# Minibinder Design Against a Hemerythrin-like Protein

The target is a hemerythrin-like metal-binding protein from Desulfovibrionaceae: MSAKQNPAGFTPELTLGVRELDEQHETLFRMLDRIDTVSPDMYRQLDDDETDAMLDIMNDLKDAALQHFGYEENLMDETDYPGLDDQQDAHERFIDDLIRLEAELMNGTSVPPVKLHAFLADWFADHVRELDRPFAEFRNKSAI

The starting design is a 64-residue minibinder: SREKFIKSLVNAIDNANDYLRERIVKILLDLGFSREFVEAVKDRLKDEDFRERAEEAIEEHFSQ

The two are predicted to dock like this:
Amino acid sequence: MSAKQNPAGFTPELTLGVRELDEQHETLFRMLDRIDTVSPDMYRQLDDDETDAMLDIMNDLKDAALQHFGYEENLMDETDYPGLDDQQDAHERFIDDLIRLEAELMNGTSVPPVKLHAFLADWFADHVRELDRPFAEFRNKSAI
Amino acid sequence: SREKFIKSLVNAIDNANDYLRERIVKILLDLGFSREFVEAVKDRLKDEDFRERAEEAIEEHFSQ
Repeated sequence: MSAKQNPAGFTPELTLGVRELDEQHETLFRMLDRIDTVSPDMYRQLDDDETDAMLDIMNDLKDAALQHFGYEENLMDETDYPGLDDQQDAHERFIDDLIRLEAELMNGTSVPPVKLHAFLADWFADHVRELDRPFAEFRNKSAI
Repeated sequence: SREKFIKSLVNAIDNANDYLRERIVKILLDLGFSREFVEAVKDRLKDEDFRERAEEAIEEHFSQ
């Protein structure tokens, strides 16, 4: 198979082999790509209109993440996955971090789009590798 | 906008468990949002029992 880069930033090393989770992860990474559309310059501070557009993107991301986390946690619960509590803790911390970041944007704190994108992309990639992949391996060993 | 942020917070709280709900309210108070803003979020929450707990936290924070 050709090793073309996923246009949404979802790389092949992040693929778990669980179709529904992989599709949801790809969607979340695609939402992060919207950050690049807010301003012509990823390295400069946002103006008021750009900040409002960024808050829309972050709200959509938070809603999509909550739906994804719910799906994922239900699947872990249904299979009696022993790592469910750690997964839930990580998901709650992410939502907490998103709200703090939204609040900073609302208070006029200037955060360049490149830093927002890097923080979120790194979080999702690390989370998939460290917490989601062990679940995918557990599920595959338990498959009928 | 302010309305979009309020809706975002209301959705997050309504979809969260009790622990995260209280944590979100505390975050808003710690970040220095006005009583009026935090009340606007609280008044839109679906869970009546949690609205009461949130009001108690708001009152405690803003009373000296």

The site lies on the target's helices, where hydrophobic residues (Leu66, Phe69, Ile95, Ile99, Ala103, Met106) sit among acidic ones (Asp52, Asp56, Asp63, Glu73, Glu92, Asp96, Glu102). At the start, the binder's first helix meets target Asp52, Asp56, Asn59 and Lys62 and the patch from Ile99 to Met106, while its second follows the target from Glu92 to Arg100.

All structures and binding effects here come from computation, not measurement. Each mutant is made from the working design, meaning the best binder so far, and compared with it.

## The second helix and the surface around target Leu66

Q: Is the Arg23Ile and Leu31Gln mutant predicted to retain less affinity than the starting design?

A: Yes, it retains less. On the binder's second helix, Arg23 forms a salt bridge with target Asp96, and Leu31 grazes target Arg100 and Ala103. Isoleucine cannot pair with an acid, which may explain the loss, but the mutant has no reliable placement to confirm this.

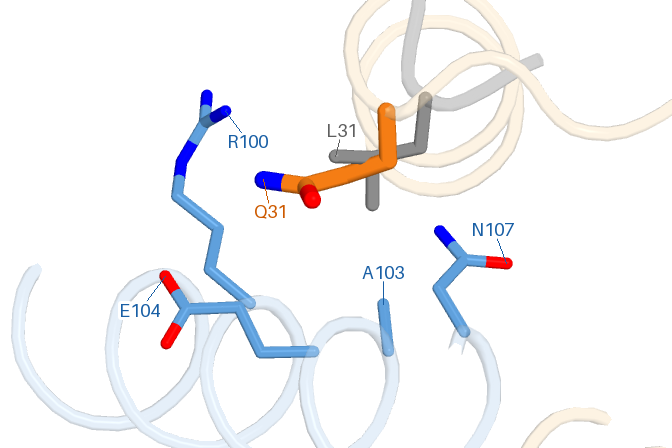
Leu31Gln is shown with the old side chain gray, the new one orange, and target Arg100, Ala103, Glu104 and Asn107 blue. The close-ups each come from a single predicted structure, whose polar contacts are dashed; the description keeps to bonds found in a majority of the models.

Q: Should I worry about what Ile27Trp does to binding?

A: Yes, binding is predicted to worsen greatly. Binder Ile27, on the second helix, rests against target Asp96 and Arg100. Tryptophan may be too bulky for that space, though its contacts cannot be modelled with confidence.

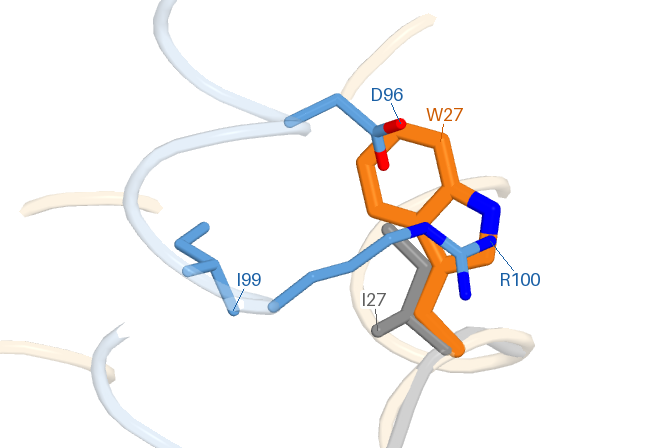
Ile27Trp is laid onto the earlier design's pose beside target Asp96, Ile99 and Arg100.

Q: Does Asn15Val help or hurt?

A: It hurts predicted binding, so the starting design stays. Binder Asn15, on the first helix, only brushes target Leu66, and the mutant's position is uncertain. The contacts do not explain this result.

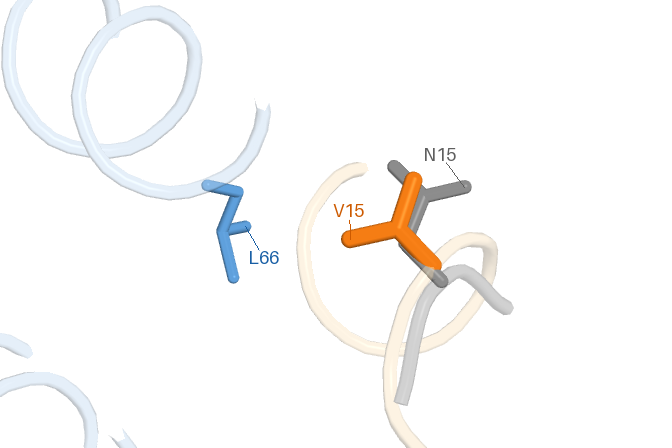
Asn15Val is shown beside target Leu66.

Q: Is Leu20Tyr predicted to improve on the working design?

A: Yes, by a large margin, and it is carried forward. On the second helix, binder Leu20 touches target Glu92 and Ile95. Tyrosine keeps the Glu92 contact, reaches target Leu66, Phe69 and Glu73, and hydrogen-bonds to Glu73. An aromatic ring tipped with a hydroxyl seems well matched to a hydrophobic patch bordered by an acid.

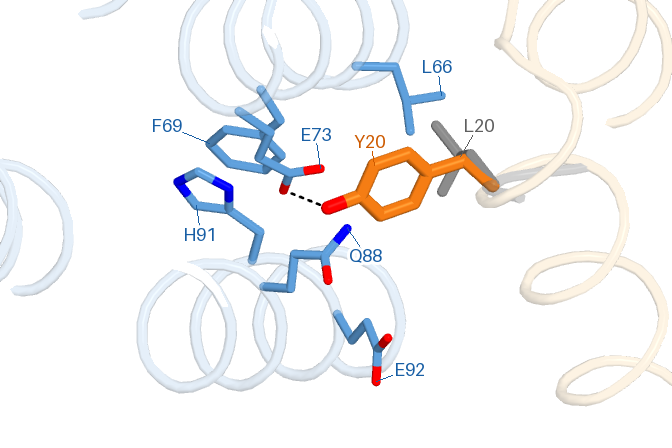
Leu20Tyr is shown, with the old binder laid onto the new pose, among target Leu66, Phe69, Glu73 and Glu92.

## The acidic patches and their neighbours

Q: True or false: Lys4Arg with Tyr19Arg would cost the binder some binding.

A: False; predicted binding improves, and both mutations join the working design. On the first helix, binder Lys4 forms a salt bridge with target Asp56, whereas Arg4 bridges both Asp52 and Asp56. On the second, Arg19 replaces Tyr19's hydrogen bond to target Glu92 with a salt bridge and still touches Gln88. Better charge pairing probably helps, although neither mutation is tested alone.

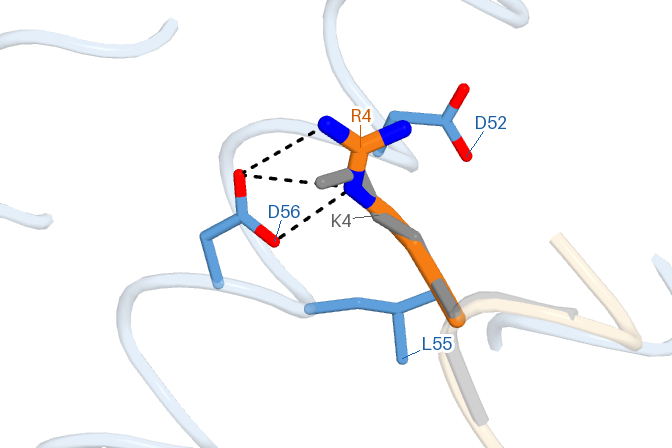
Lys4Arg is shown with target Asp52, Leu55 and Asp56.

Q: Does the Ser8His and Arg19Ser mutant bind more tightly than the working design?

A: No; modelled binding is far weaker. Binder Ser8, on the first helix, hydrogen-bonds to target Asn59, Lys62 and Glu102, while histidine bonds instead to target Asp56 and the Leu55 backbone. Binder Ser19 makes no lasting contact, so the salt bridge to target Glu92 disappears. Either change could be responsible.

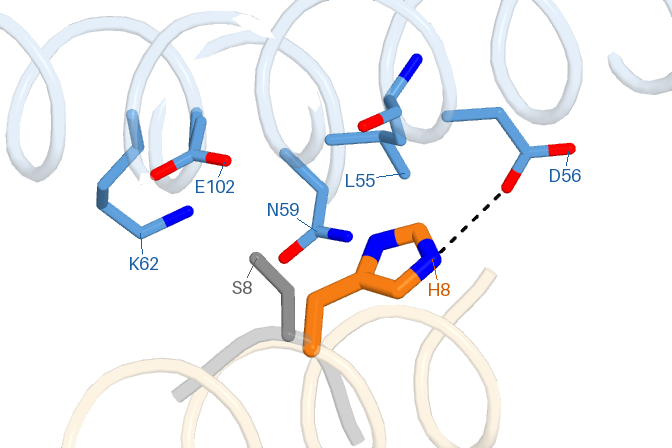
Ser8His is shown with target Leu55, Asp56, Asn59, Lys62 and Glu102.

Q: Does the Phe5Gly and Tyr20His mutant retain less affinity than the working design?

A: Yes, it is predicted to retain far less. Binder Phe5, on the first helix, lies against target Glu102, Ala103 and Met106, and Tyr20 covers the patch around target Phe69. Glycine removes one ring and may loosen the helix, while histidine shortens the other's reach. With no dependable pose for the mutant, both explanations are tentative.

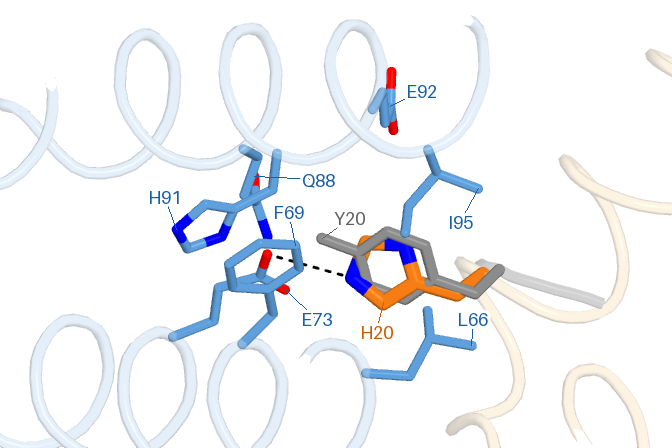
Tyr20His is shown among target Leu66, Phe69, Glu73, His91, Glu92 and Ile95.

Q: Should I worry about what Arg23Ile and Leu31Gln do to the present working design?

A: No, they are predicted to enhance binding, and both are kept. Binder Ile23 gives up the salt bridge to target Asp96 but still touches Glu92. Binder Gln31 keeps leucine's contact with target Arg100 and adds hydrogen bonds to the side chain and backbone of Asp96. Elsewhere, binder Arg19 gains a salt bridge to target Glu73 and binder Asn15 a hydrogen bond to target Asp63, while Tyr20 sheds some packing.

This same pair sets the starting design back. The mutations adopted since then may seat the binder so that glutamine can take over at target Asp96.

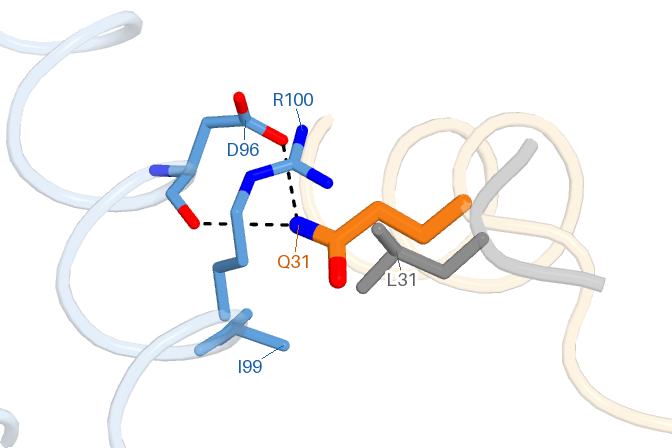
Leu31Gln is shown with target Asp96, Ile99 and Arg100.

Q: Do Arg4Lys and Arg19Lys together help or hurt?

A: Neither; predicted binding is about the same, and the arginines stay. Binder Lys4 keeps the salt bridge to target Asp56 but not Asp52, and Lys19 keeps the one to target Glu73 but not Glu92. Positive charge seems to matter more here than which residue supplies it.

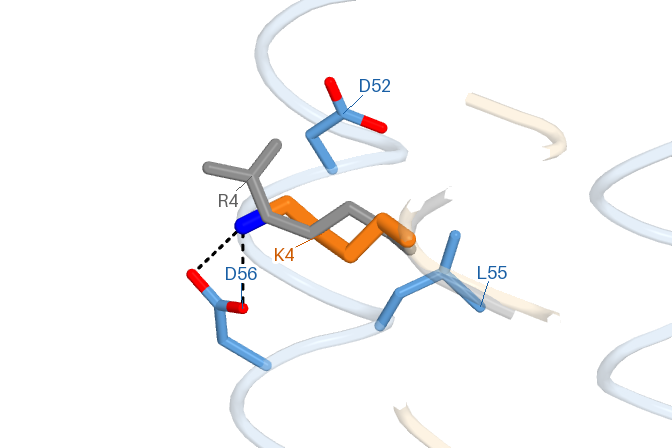
Arg4Lys is shown with target Asp52, Leu55 and Asp56.

## The hydrophobic middle of the interface

Q: Is Leu9Phe with Ile27Met predicted to be an improvement?

A: No, it is a step backward. Binder Leu9, on the first helix, touches target Ile99, and phenylalanine adds Lys62. Binder Met27 adds target Glu92 to isoleucine's contacts with Ile95, Asp96 and Ile99. However, binder Ser1 and Arg2 leave target Met106, and Ser1 loses a hydrogen bond to target Asp52. The larger side chains may shift the binder, gaining local contact at a cost elsewhere.

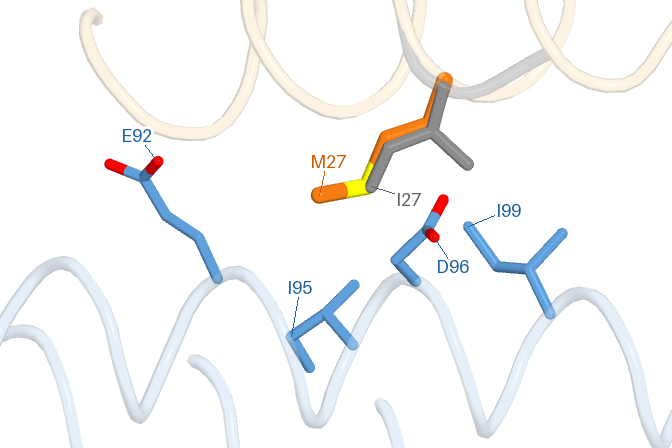
Ile27Met is shown with target Glu92, Ile95, Asp96 and Ile99.

Q: True or false: Tyr20Val with Ile27Leu would cost the binder some binding.

A: True, and the predicted loss is large. Binder Val20 only skims target Leu66, giving up tyrosine's contacts with Phe69 and Glu73. Binder Leu27 keeps target Asp96 but loses Ile95 and Ile99. Valine is probably too short, and leucine's different branching may add to the damage.

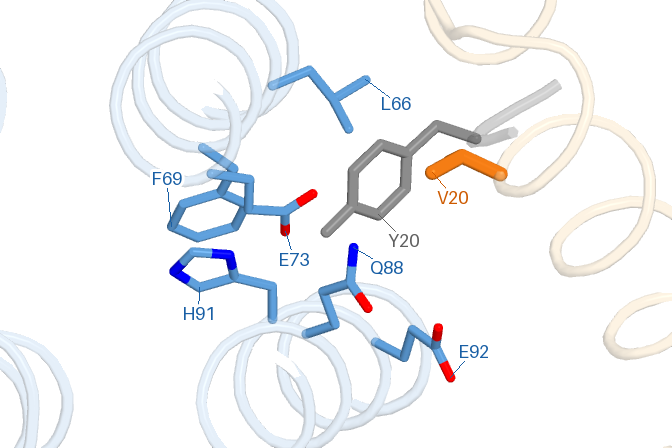
Tyr20Val is shown among target Leu66, Phe69, Glu73 and Glu92.

## The loops and the first helix

Q: Does the Asn15Val and Phe33Gln mutant bind more tightly than the working design?

A: No; computed binding is far weaker. Binder Asn15 now hydrogen-bonds to target Asp63 and has a backbone hydrogen bond with Gln67, whereas valine merely rests against Asp63. In a binder loop, Phe33 covers target Ile99 and Ala103, but glutamine finds no stable partner. Both the polar and the hydrophobic loss may contribute.

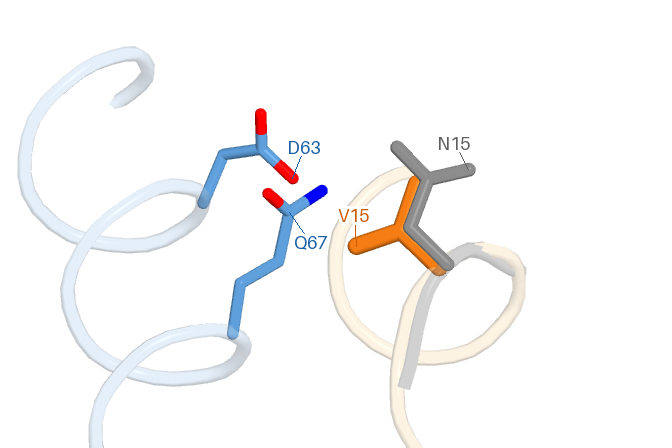
Asn15Val is shown with target Asp63 and Gln67.

Q: Does the Ser1Asn and Phe33Trp mutant retain less affinity than the working design?

A: No, its predicted affinity is about the same, and it is not adopted. At the binder's tip, Asn1 loses serine's hydrogen bonds to target Asp52, keeps Met106 and adds Leu55. Binder Trp33 keeps target Ala103 and trades Ile99 for Met106. This loop seems able to accommodate another aromatic residue.

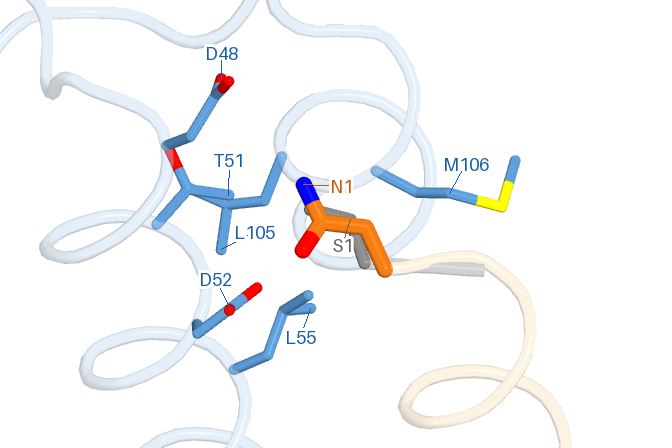
Ser1Asn is shown with target Thr51, Asp52, Leu55 and Met106.

Q: Should I worry about what Phe5Arg does to binding?

A: Yes, binding is predicted to worsen sharply. Binder Phe5 touches target Glu102, Ala103 and Met106, while arginine keeps only Met106 and forms no salt bridge with Glu102. Nearby, binder Ser1, Arg2 and Arg4 also lose contacts. Despite the target's many acids, this spot appears to prefer a hydrophobic ring.

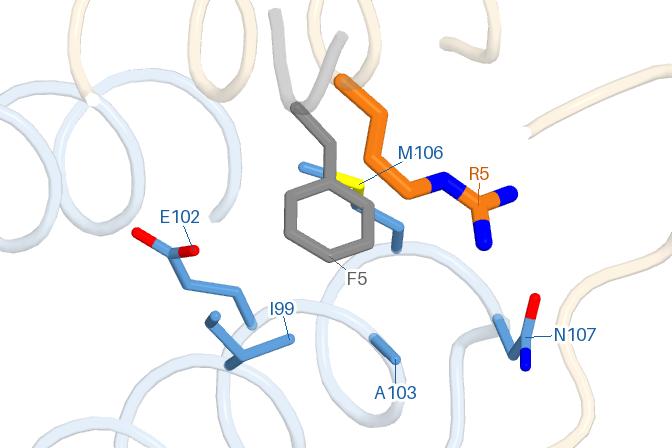
Phe5Arg is shown with target Ile99, Glu102, Ala103 and Met106.

Q: Does Ser8Asn help or hurt?

A: Neither; predicted binding is essentially unchanged, and serine stays. Binder Asn8 loses the hydrogen bonds to target Lys62 and Glu102, but makes one to Asp56 and a backbone hydrogen bond with Asn59. Serine's particular partners therefore seem replaceable.

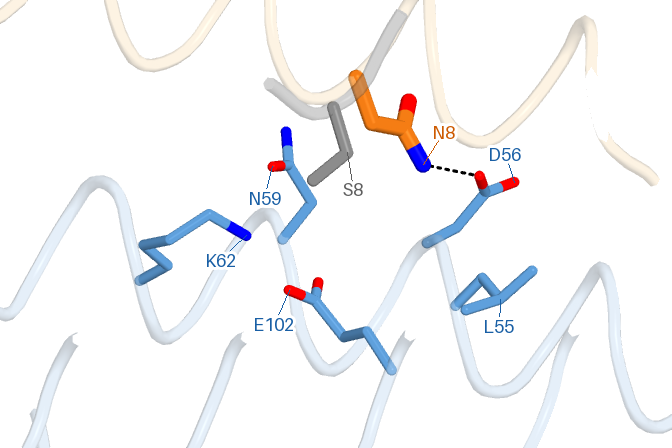
Ser8Asn is shown with target Asp56, Asn59, Lys62 and Glu102.

## The surface around target Glu73

Q: Is Arg19Glu with Tyr20Leu predicted to improve on the working design?

A: No, it is a large step backward. Binder Glu19 loses arginine's salt bridges to target Glu73 and Glu92, which probably repel it. Binder Leu20 scarcely reaches target Leu66 and leaves Phe69 and Glu73 behind. The effects are not separated here, though the earlier Leu20Tyr result suggests that losing tyrosine matters.

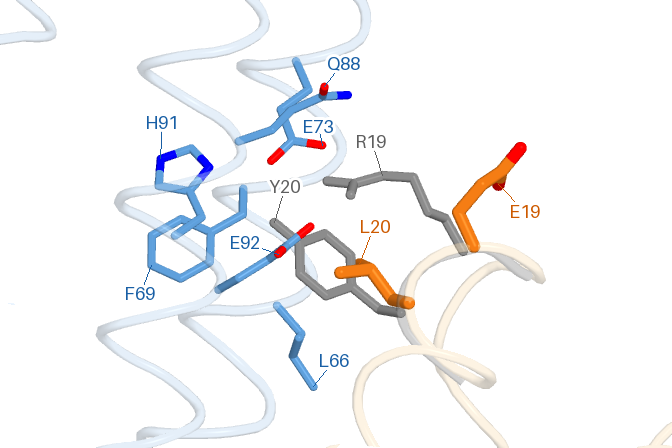
Tyr20Leu and Arg19Glu are shown among target Leu66, Phe69, Glu73, Gln88 and Glu92.

## The whole interface

The best design overall carries Lys4Arg, Tyr19Arg, Leu20Tyr, Arg23Ile and Leu31Gln. It is predicted to bind far better than the starting design, and its interface is modelled with confidence.

Its sequence is: SRERFIKSLVNAIDNANDRYREIIVKILLDQGFSREFVEAVKDRLKDEDFRERAEEAIEEHFSQ

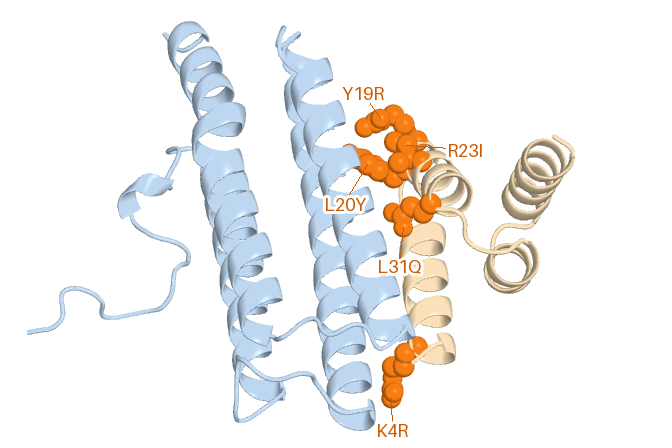
The final complex is shown with the target pale blue, the binder pale orange, and the side chains that differ from the start as orange spheres.

The predictions most clearly favor tyrosine at binder position 20, where it lies against target Leu66 and Phe69 and hydrogen-bonds to Glu73. Along the target's hydrophobic strip from Ile95 to Met106, they favor binder Phe5, Leu9, Ile27 and an aromatic residue at position 33.

Around that core, they favor arginine or lysine at binder positions 4 and 19, facing the target's acids, along with a small polar residue at 8 and asparagine at 15. Binder Ile23 with Gln31 is favored once Arg4, Arg19 and Tyr20 are present, but not in the starting design, so a rejected pair can be worth revisiting.

The predictions argue against tryptophan at binder position 27, arginine at 5 and valine at 15. On the less direct evidence of paired mutations, they also discourage shrinking the residues at 5 or 20, enlarging 9 and 27 together, placing serine or glutamate at 19, and replacing the ring at 33 with glutamine.